Client: The target is a DUF7736 domain-containing protein from Bacillota.

Target sequence: MTPREAIAKTESLWYEGKSPQEIVEFQLYEDRQCMPLELYQEAVVKVLGRPVFTHEYKEPEKLIAEYEAVMAADGSQSKQGHEMA

Starting minibinder: MNPLFQRIIDAFMSPASMSYWPELMDEFEKAAEELKSSPDRDLFIEFLRHALRQARRALASAKRQGKGGSEEARELEEMIRRLERALRRALQ

A model of the two together, with the target as the first chain:
Amino acid sequence: MTPREAIAKTESLWYEGKSPQEIVEFQLYEDRQCMPLELYQEAVVKVLGRPVFTHEYKEPEKLIAEYEAVMAADGSQSKQGHEMA
Amino acid sequence: MNPLFQRIIDAFMSPASMSYWPELMDEFEKAAEELKSSPDRDLFIEFLRHALRQARRALASAKRQGKGGSEEARELEEMIRRLERALRRALQ
Repeated sequence: MTPREAIAKTESLWYEGKSPQEIVEFQLYEDRQCMPLELYQEAVVKVLGRPVFTHEYKEPEKLIAEYEAVMAADGSQSKQGHEMA
Repeated sequence: MNPLFQRIIDAFMSPASMSYWPELMDEFEKAAEELKSSPDRDLFIEFLRHALRQARRALASAKRQGKGGSEEARELEEMIRRLERALRRALQ
């Protein structure tokens, strides 16, 4: 995502009304932050069910692996509506 | 894109972030001057306004949680002051 796209995405308030899982499903895979950081970090803590420290966000591949394991164990492939544009 | 501006974007939009970096604020102020004649000036001003909106949102959130007197809130206030200064400089 380009910087201008990330700014526009944040200002669209796409994250308002989303569940923690919906937030993580989108933002965890993006290299640029598209939402308020404290709201993202709160969502990650809720989805993973544990505290997540600042240094862990520097290695997103580990967080992605953990998130995917949590989703697989939940038996949930809760398809987020691709029509939520 | 100007390399200084790219570095600022990457640092500010990082999920590994933190409340206040004097060093990053120094870079914002430097870019406000350096980008005045750059094709990137308008995007940088848009980014500055965005950064201010995010910092102000974070401060308002901290105050609603009763943390208005915290060190985090004071750092956000300082960040806002420095971003406002950078924006004034960029608009000159």

Consultant: Every structure and binding outcome discussed here is computed rather than measured.

Client: How is M13Q/Q54L expected to bind relative to the starting design?

Consultant: Likely far worse. The binder's M13 rests against the target's A6 and R32 and forms a backbone hydrogen bond with its Q33, while binder Q54 only grazes the surface. The variant cannot be placed reliably, so neither mutation can be singled out.

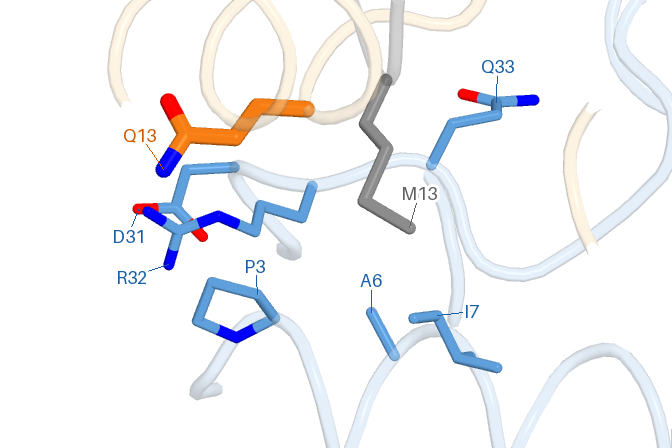
M13Q, overlaid on the earlier pose near target A6, R32 and Q33, with the old side chain gray, the new one orange and target residues blue. These views use one predicted model apiece and draw its polar contacts as dashes; the description keeps to bonds found in a majority of the models.

Client: Would you keep M13F/R57Y or drop it?

Consultant: Drop it; predicted binding suffers. F13 retains methionine's contacts and adds target P3, Y57 settles against target P36, and binder S17 reaches target T54. These gains leave the decline unexplained.

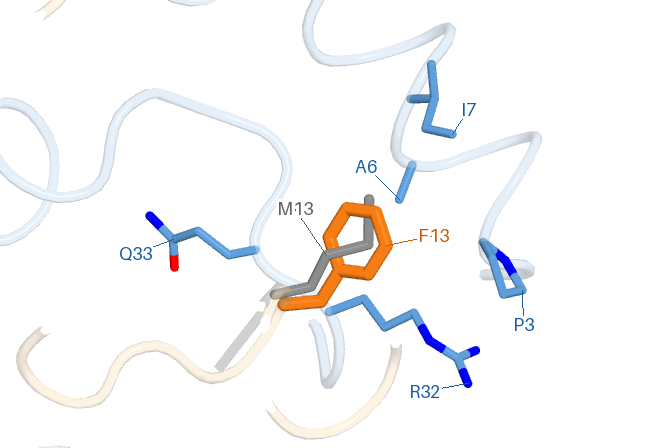
M13F beside target P3, A6, R32 and Q33.

Client: Can P15V/R53K be regarded as beneficial?

Consultant: No, it is predicted to be detrimental. In the binder's loop, V15 still meets target Y40 but trades a backbone hydrogen bond to target Q41 for one to D31. The shorter K53 loses arginine's salt bridge to target E11, and binder M13 slips off target R32. Either mutation could be responsible.

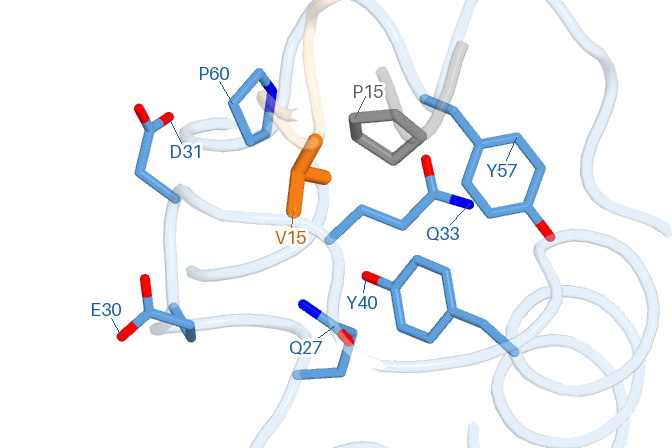
P15V among target D31, Q33, Y40 and Y57.

Client: True or false: F47Y/R57N binds less tightly than the incumbent, the best design so far.

Consultant: True, far less tightly in the prediction, with no dependable pose. F47, on binder helix 3, lies against target I7, where an added hydroxyl may be unwelcome, but R57N could also contribute.

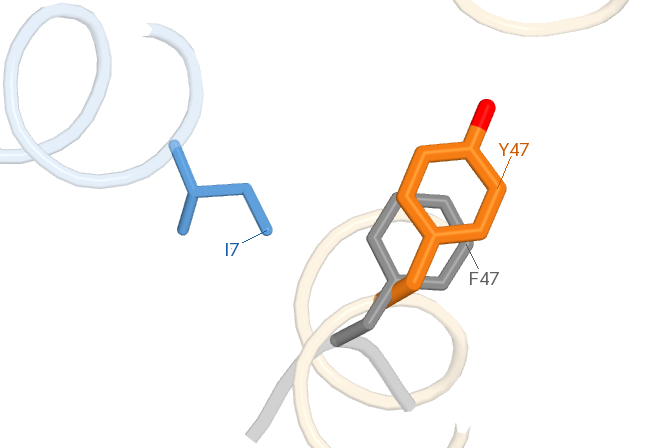
F47Y next to target I7.

Client: Rate D10Q: helps, hurts, or neutral?

Consultant: It hurts predicted binding. D10, on binder helix 1, forms a salt bridge with target R32, whereas neutral glutamine finds no lasting partner. Binder P15 also loses its hydrogen bond to target Q41. The negative charge appears to matter.

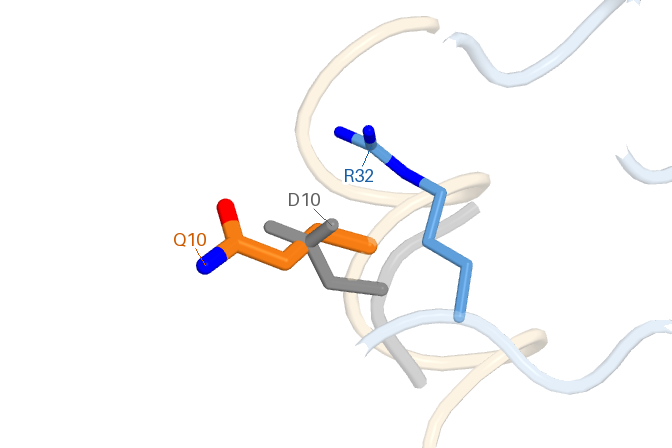
D10Q next to target R32.

Client: Does M13W/S17T compromise recognition of the target?

Consultant: Yes, predicted recognition is severely compromised, and no convincing bound arrangement emerges. Tryptophan may be too bulky for methionine's place by target A6 and R32, though the mutation at S17, which skims target L37 and T54, may share the blame.

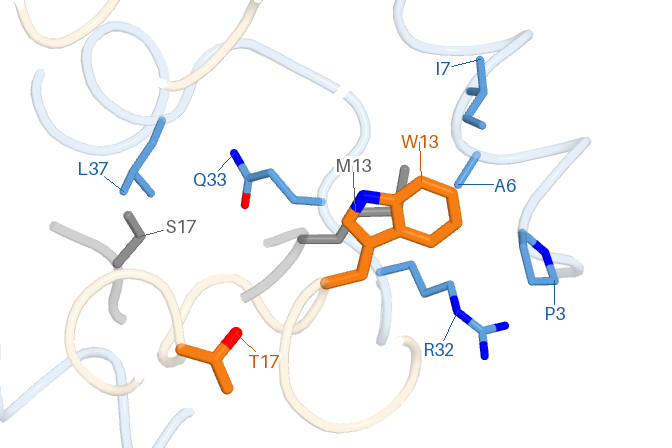
M13W/S17T with target A6, R32, Q33 and L37.

Client: What is the expected outcome of H50T?

Consultant: Likely much impaired. H50, on binder helix 3, covers target I7 and T10 and hydrogen-bonds to target E11. Threonine is probably too short to do all that, though the variant's placement is too uncertain to show it. The starting design remains the incumbent.

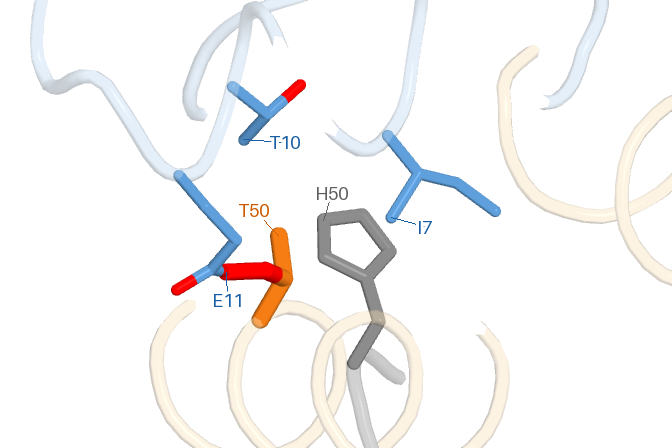
H50T facing target I7, T10 and E11.

Client: Would you keep or drop S19L/E77A?

Consultant: Keep it; predicted binding improves, and both mutations carry forward. S19, on binder helix 2, has no stable partner, while leucine lies against target T54 and K58, presumably using their nonpolar portions. Position 77 stays off the interface. The gain comes despite lost hydrogen bonds from binder P15 to target Q41 and binder H50 to target E11.

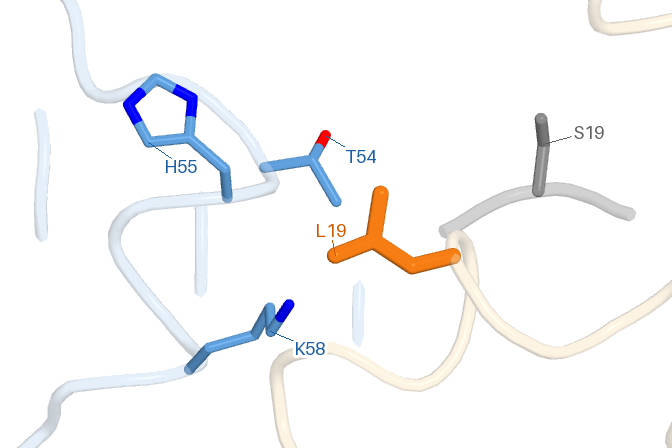
S19L near target T54, H55 and K58, with the old binder overlaid on the new pose.

Client: Is L19A beneficial for engaging the target?

Consultant: No, it is computed to be detrimental. Alanine hardly reaches target T54 and K58. Since binder A77 is still present, this suggests that leucine's size contributes in its own right.

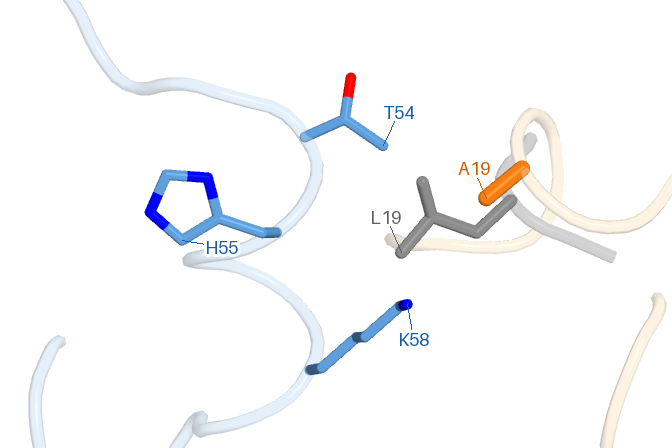
L19A near target T54, H55 and K58.

Client: True or false: L43F binds less tightly than the incumbent.

Consultant: False; it is predicted to bind more tightly and becomes the incumbent. On binder helix 3, leucine contacts only target R4, while the broader ring spans target P3, R4 and I7, plausibly burying more nonpolar surface.

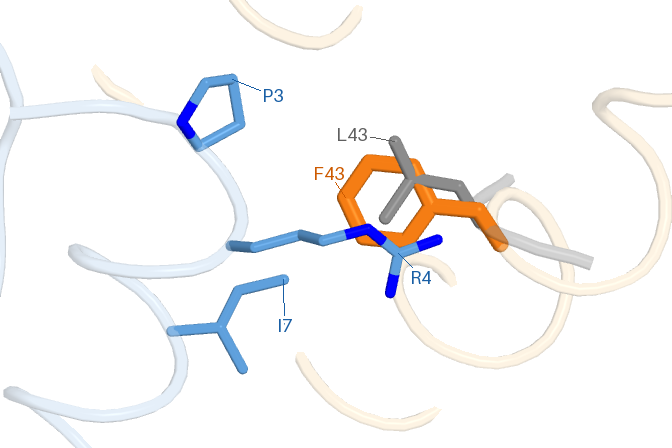
L43F against target P3, R4 and I7.

Client: Does P15L help, hurt, or make no difference?

Consultant: It hurts modelled binding. The incumbent's P15 nestles among target Q33, Y40 and Y57, and leucine exchanges Y57 for target Q27. Proline's compact, rigid ring may suit this loop better, which also fits the earlier valine variant.

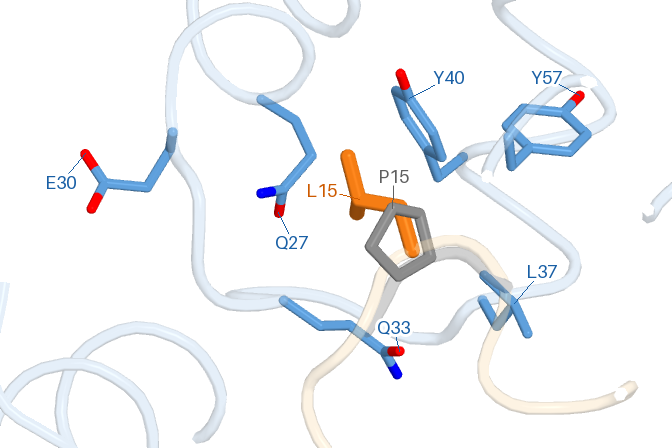
P15L among target Q27, Q33, Y40 and Y57.

Client: Does I9R compromise recognition?

Consultant: Yes, badly, according to the prediction. Arginine preserves isoleucine's contact with target P3 but brings a positive charge close to target R32, so repulsion is a likely cause. Binder P15 also loses touch with target Q33.

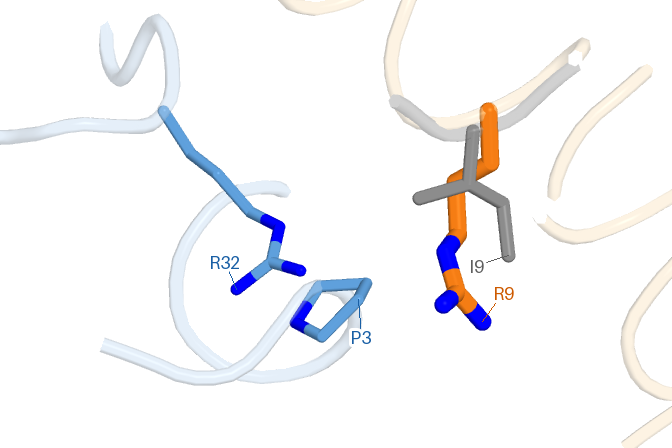
I9R beside target P3 and R32.

Client: How should A90V compare with the incumbent?

Consultant: Likely comparable. Neither alanine nor valine engages the target from this spot on binder helix 4, and the mutation is not carried forward.

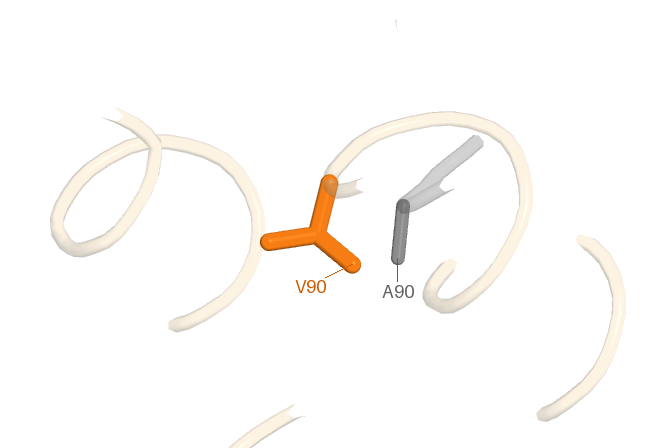
A90V, with no target residue close enough to draw.

Client: Keep or drop E46W/A58K?

Consultant: Drop it; predicted binding suffers greatly. Tryptophan leans on target R4 and I7 but gives up glutamate's salt bridge to R4. K58, like alanine, only brushes target E38. Lost charge pairing or added bulk may be the cause, but the mutations' effects cannot be separated.

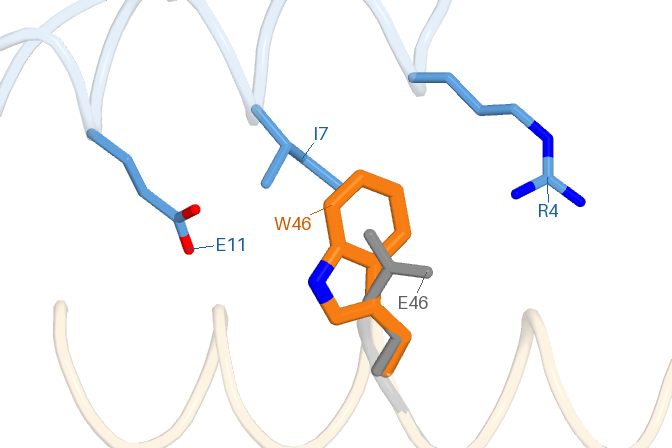
E46W near target R4, I7 and E11.

Client: Can H50T be regarded as beneficial on the current incumbent?

Consultant: No, it is again predicted to be strongly detrimental. Here histidine and threonine both hydrogen-bond to target E11, but threonine loses the packing against target I7 and T10. That packing seems the important part, and a new hydrogen bond from binder R57 to target Y15 does not make up for it.

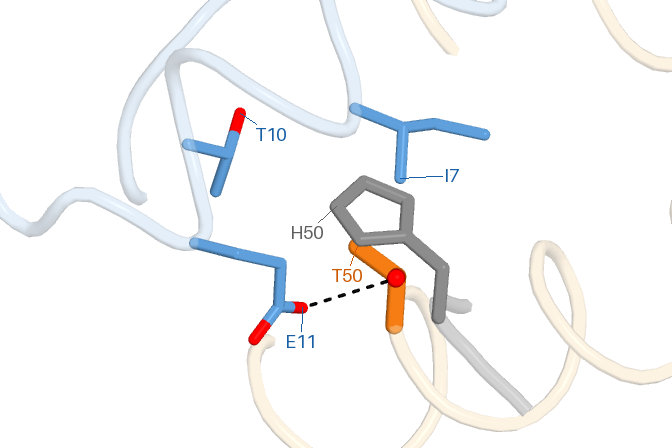
H50T with target I7, T10 and E11.

Client: True or false: F43V binds less tightly than the incumbent.

Consultant: True, its expected binding is far weaker. Valine loses target P3 and I7 and scarcely reaches R4. The progression from valine through leucine to phenylalanine suggests this patch rewards a large hydrophobic side chain.

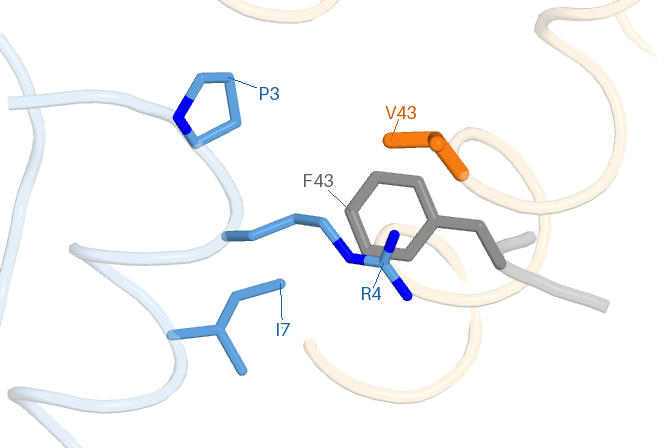
F43V facing target P3, R4 and I7.

Client: How do you rate A16L/E46M?

Consultant: Roughly neutral in the prediction, so the incumbent stays. L16 adds target T54 to alanine's contacts with target Y57 and K58, while M46 forfeits the salt bridge to target R4. Binder H50 gains packing on target E11, and binder L19 loses target K58. Gains and losses may cancel.

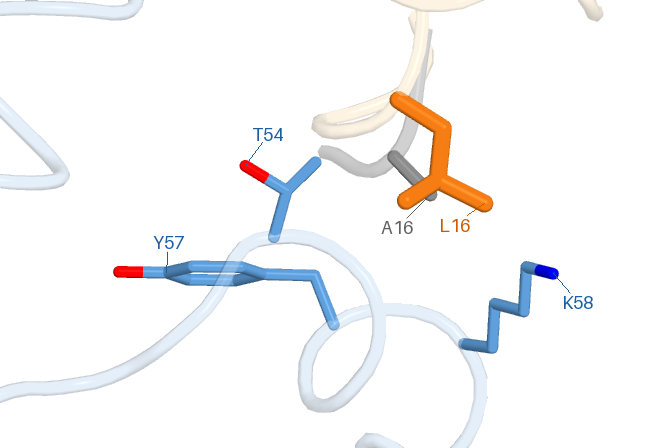
A16L beside target T54, Y57 and K58.

Client: Does A58L/M79L compromise recognition?

Consultant: No, predicted recognition improves, and both mutations are kept. On binder helix 3, L58 rests against target E38, which alanine only grazes, and binder S61 joins it. Position 79 makes no lasting target contact, so L58 is the likelier contributor, though no variant isolates it.

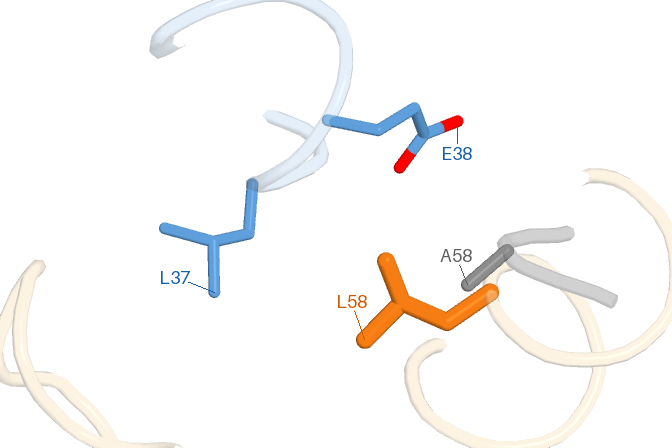
A58L next to target L37 and E38.

Client: What binding do you expect from M13Y/A16D relative to the incumbent?

Consultant: Likely greatly impaired. Tyrosine stays against target P3, A6 and R32 and touches Q33, but loses the backbone hydrogen bond there. D16 leaves target Y57 and hardly meets K58, despite their opposite charges. Binder P15 also loses target Y57, and binder E46 its salt bridge, suggesting a wider disturbance from either mutation or both.

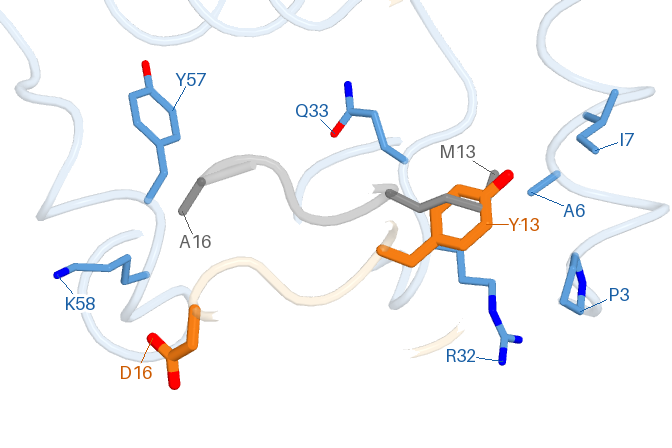
M13Y/A16D with target P3, A6, R32, Q33, Y57 and K58.

Client: Which design is best overall?

Consultant: The one carrying S19L/L43F/A58L/E77A/M79L. It is predicted to bind far better than the start, with a confidently modelled interface.

Final sequence: MNPLFQRIIDAFMSPASMLYWPELMDEFEKAAEELKSSPDRDFFIEFLRHALRQARRLLASAKRQGKGGSEEARELAELIRRLERALRRALQ

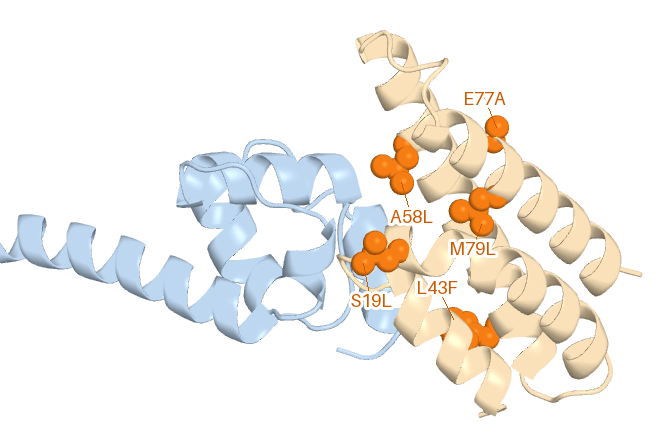
The final complex, with the target pale blue, the binder pale orange and side chains that differ from the start as orange spheres.

Client: What does this target want from a binder?

Consultant: The predictions favor hydrophobic side chains large enough to reach its surface: F43 over target P3, R4 and I7, L19 against target T54 and K58, and, less certainly, L58 against target E38. They also favor retaining I9 by target P3, flexible M13 with its backbone bond to target Q33, compact P15 by target Y40 and Y57, a nonpolar residue at 16, and the H50 ring over target I7 and T10.

Complementary charges accompany that packing, with binder D10, E46, R53 and R57 pairing with target R32, R4, E11 and E38, respectively. Only D10 is tested alone, and the E46 bridge can be lost alongside A16L at little predicted cost.

The predictions argue against shrinking binder positions 19, 43 or 50, replacing P15, or placing positive charge near target R32. Every variant with glutamine or an aromatic residue at binder position 13 also fares worse, though always alongside another mutation. Extra contacts alone do not guarantee better predicted binding.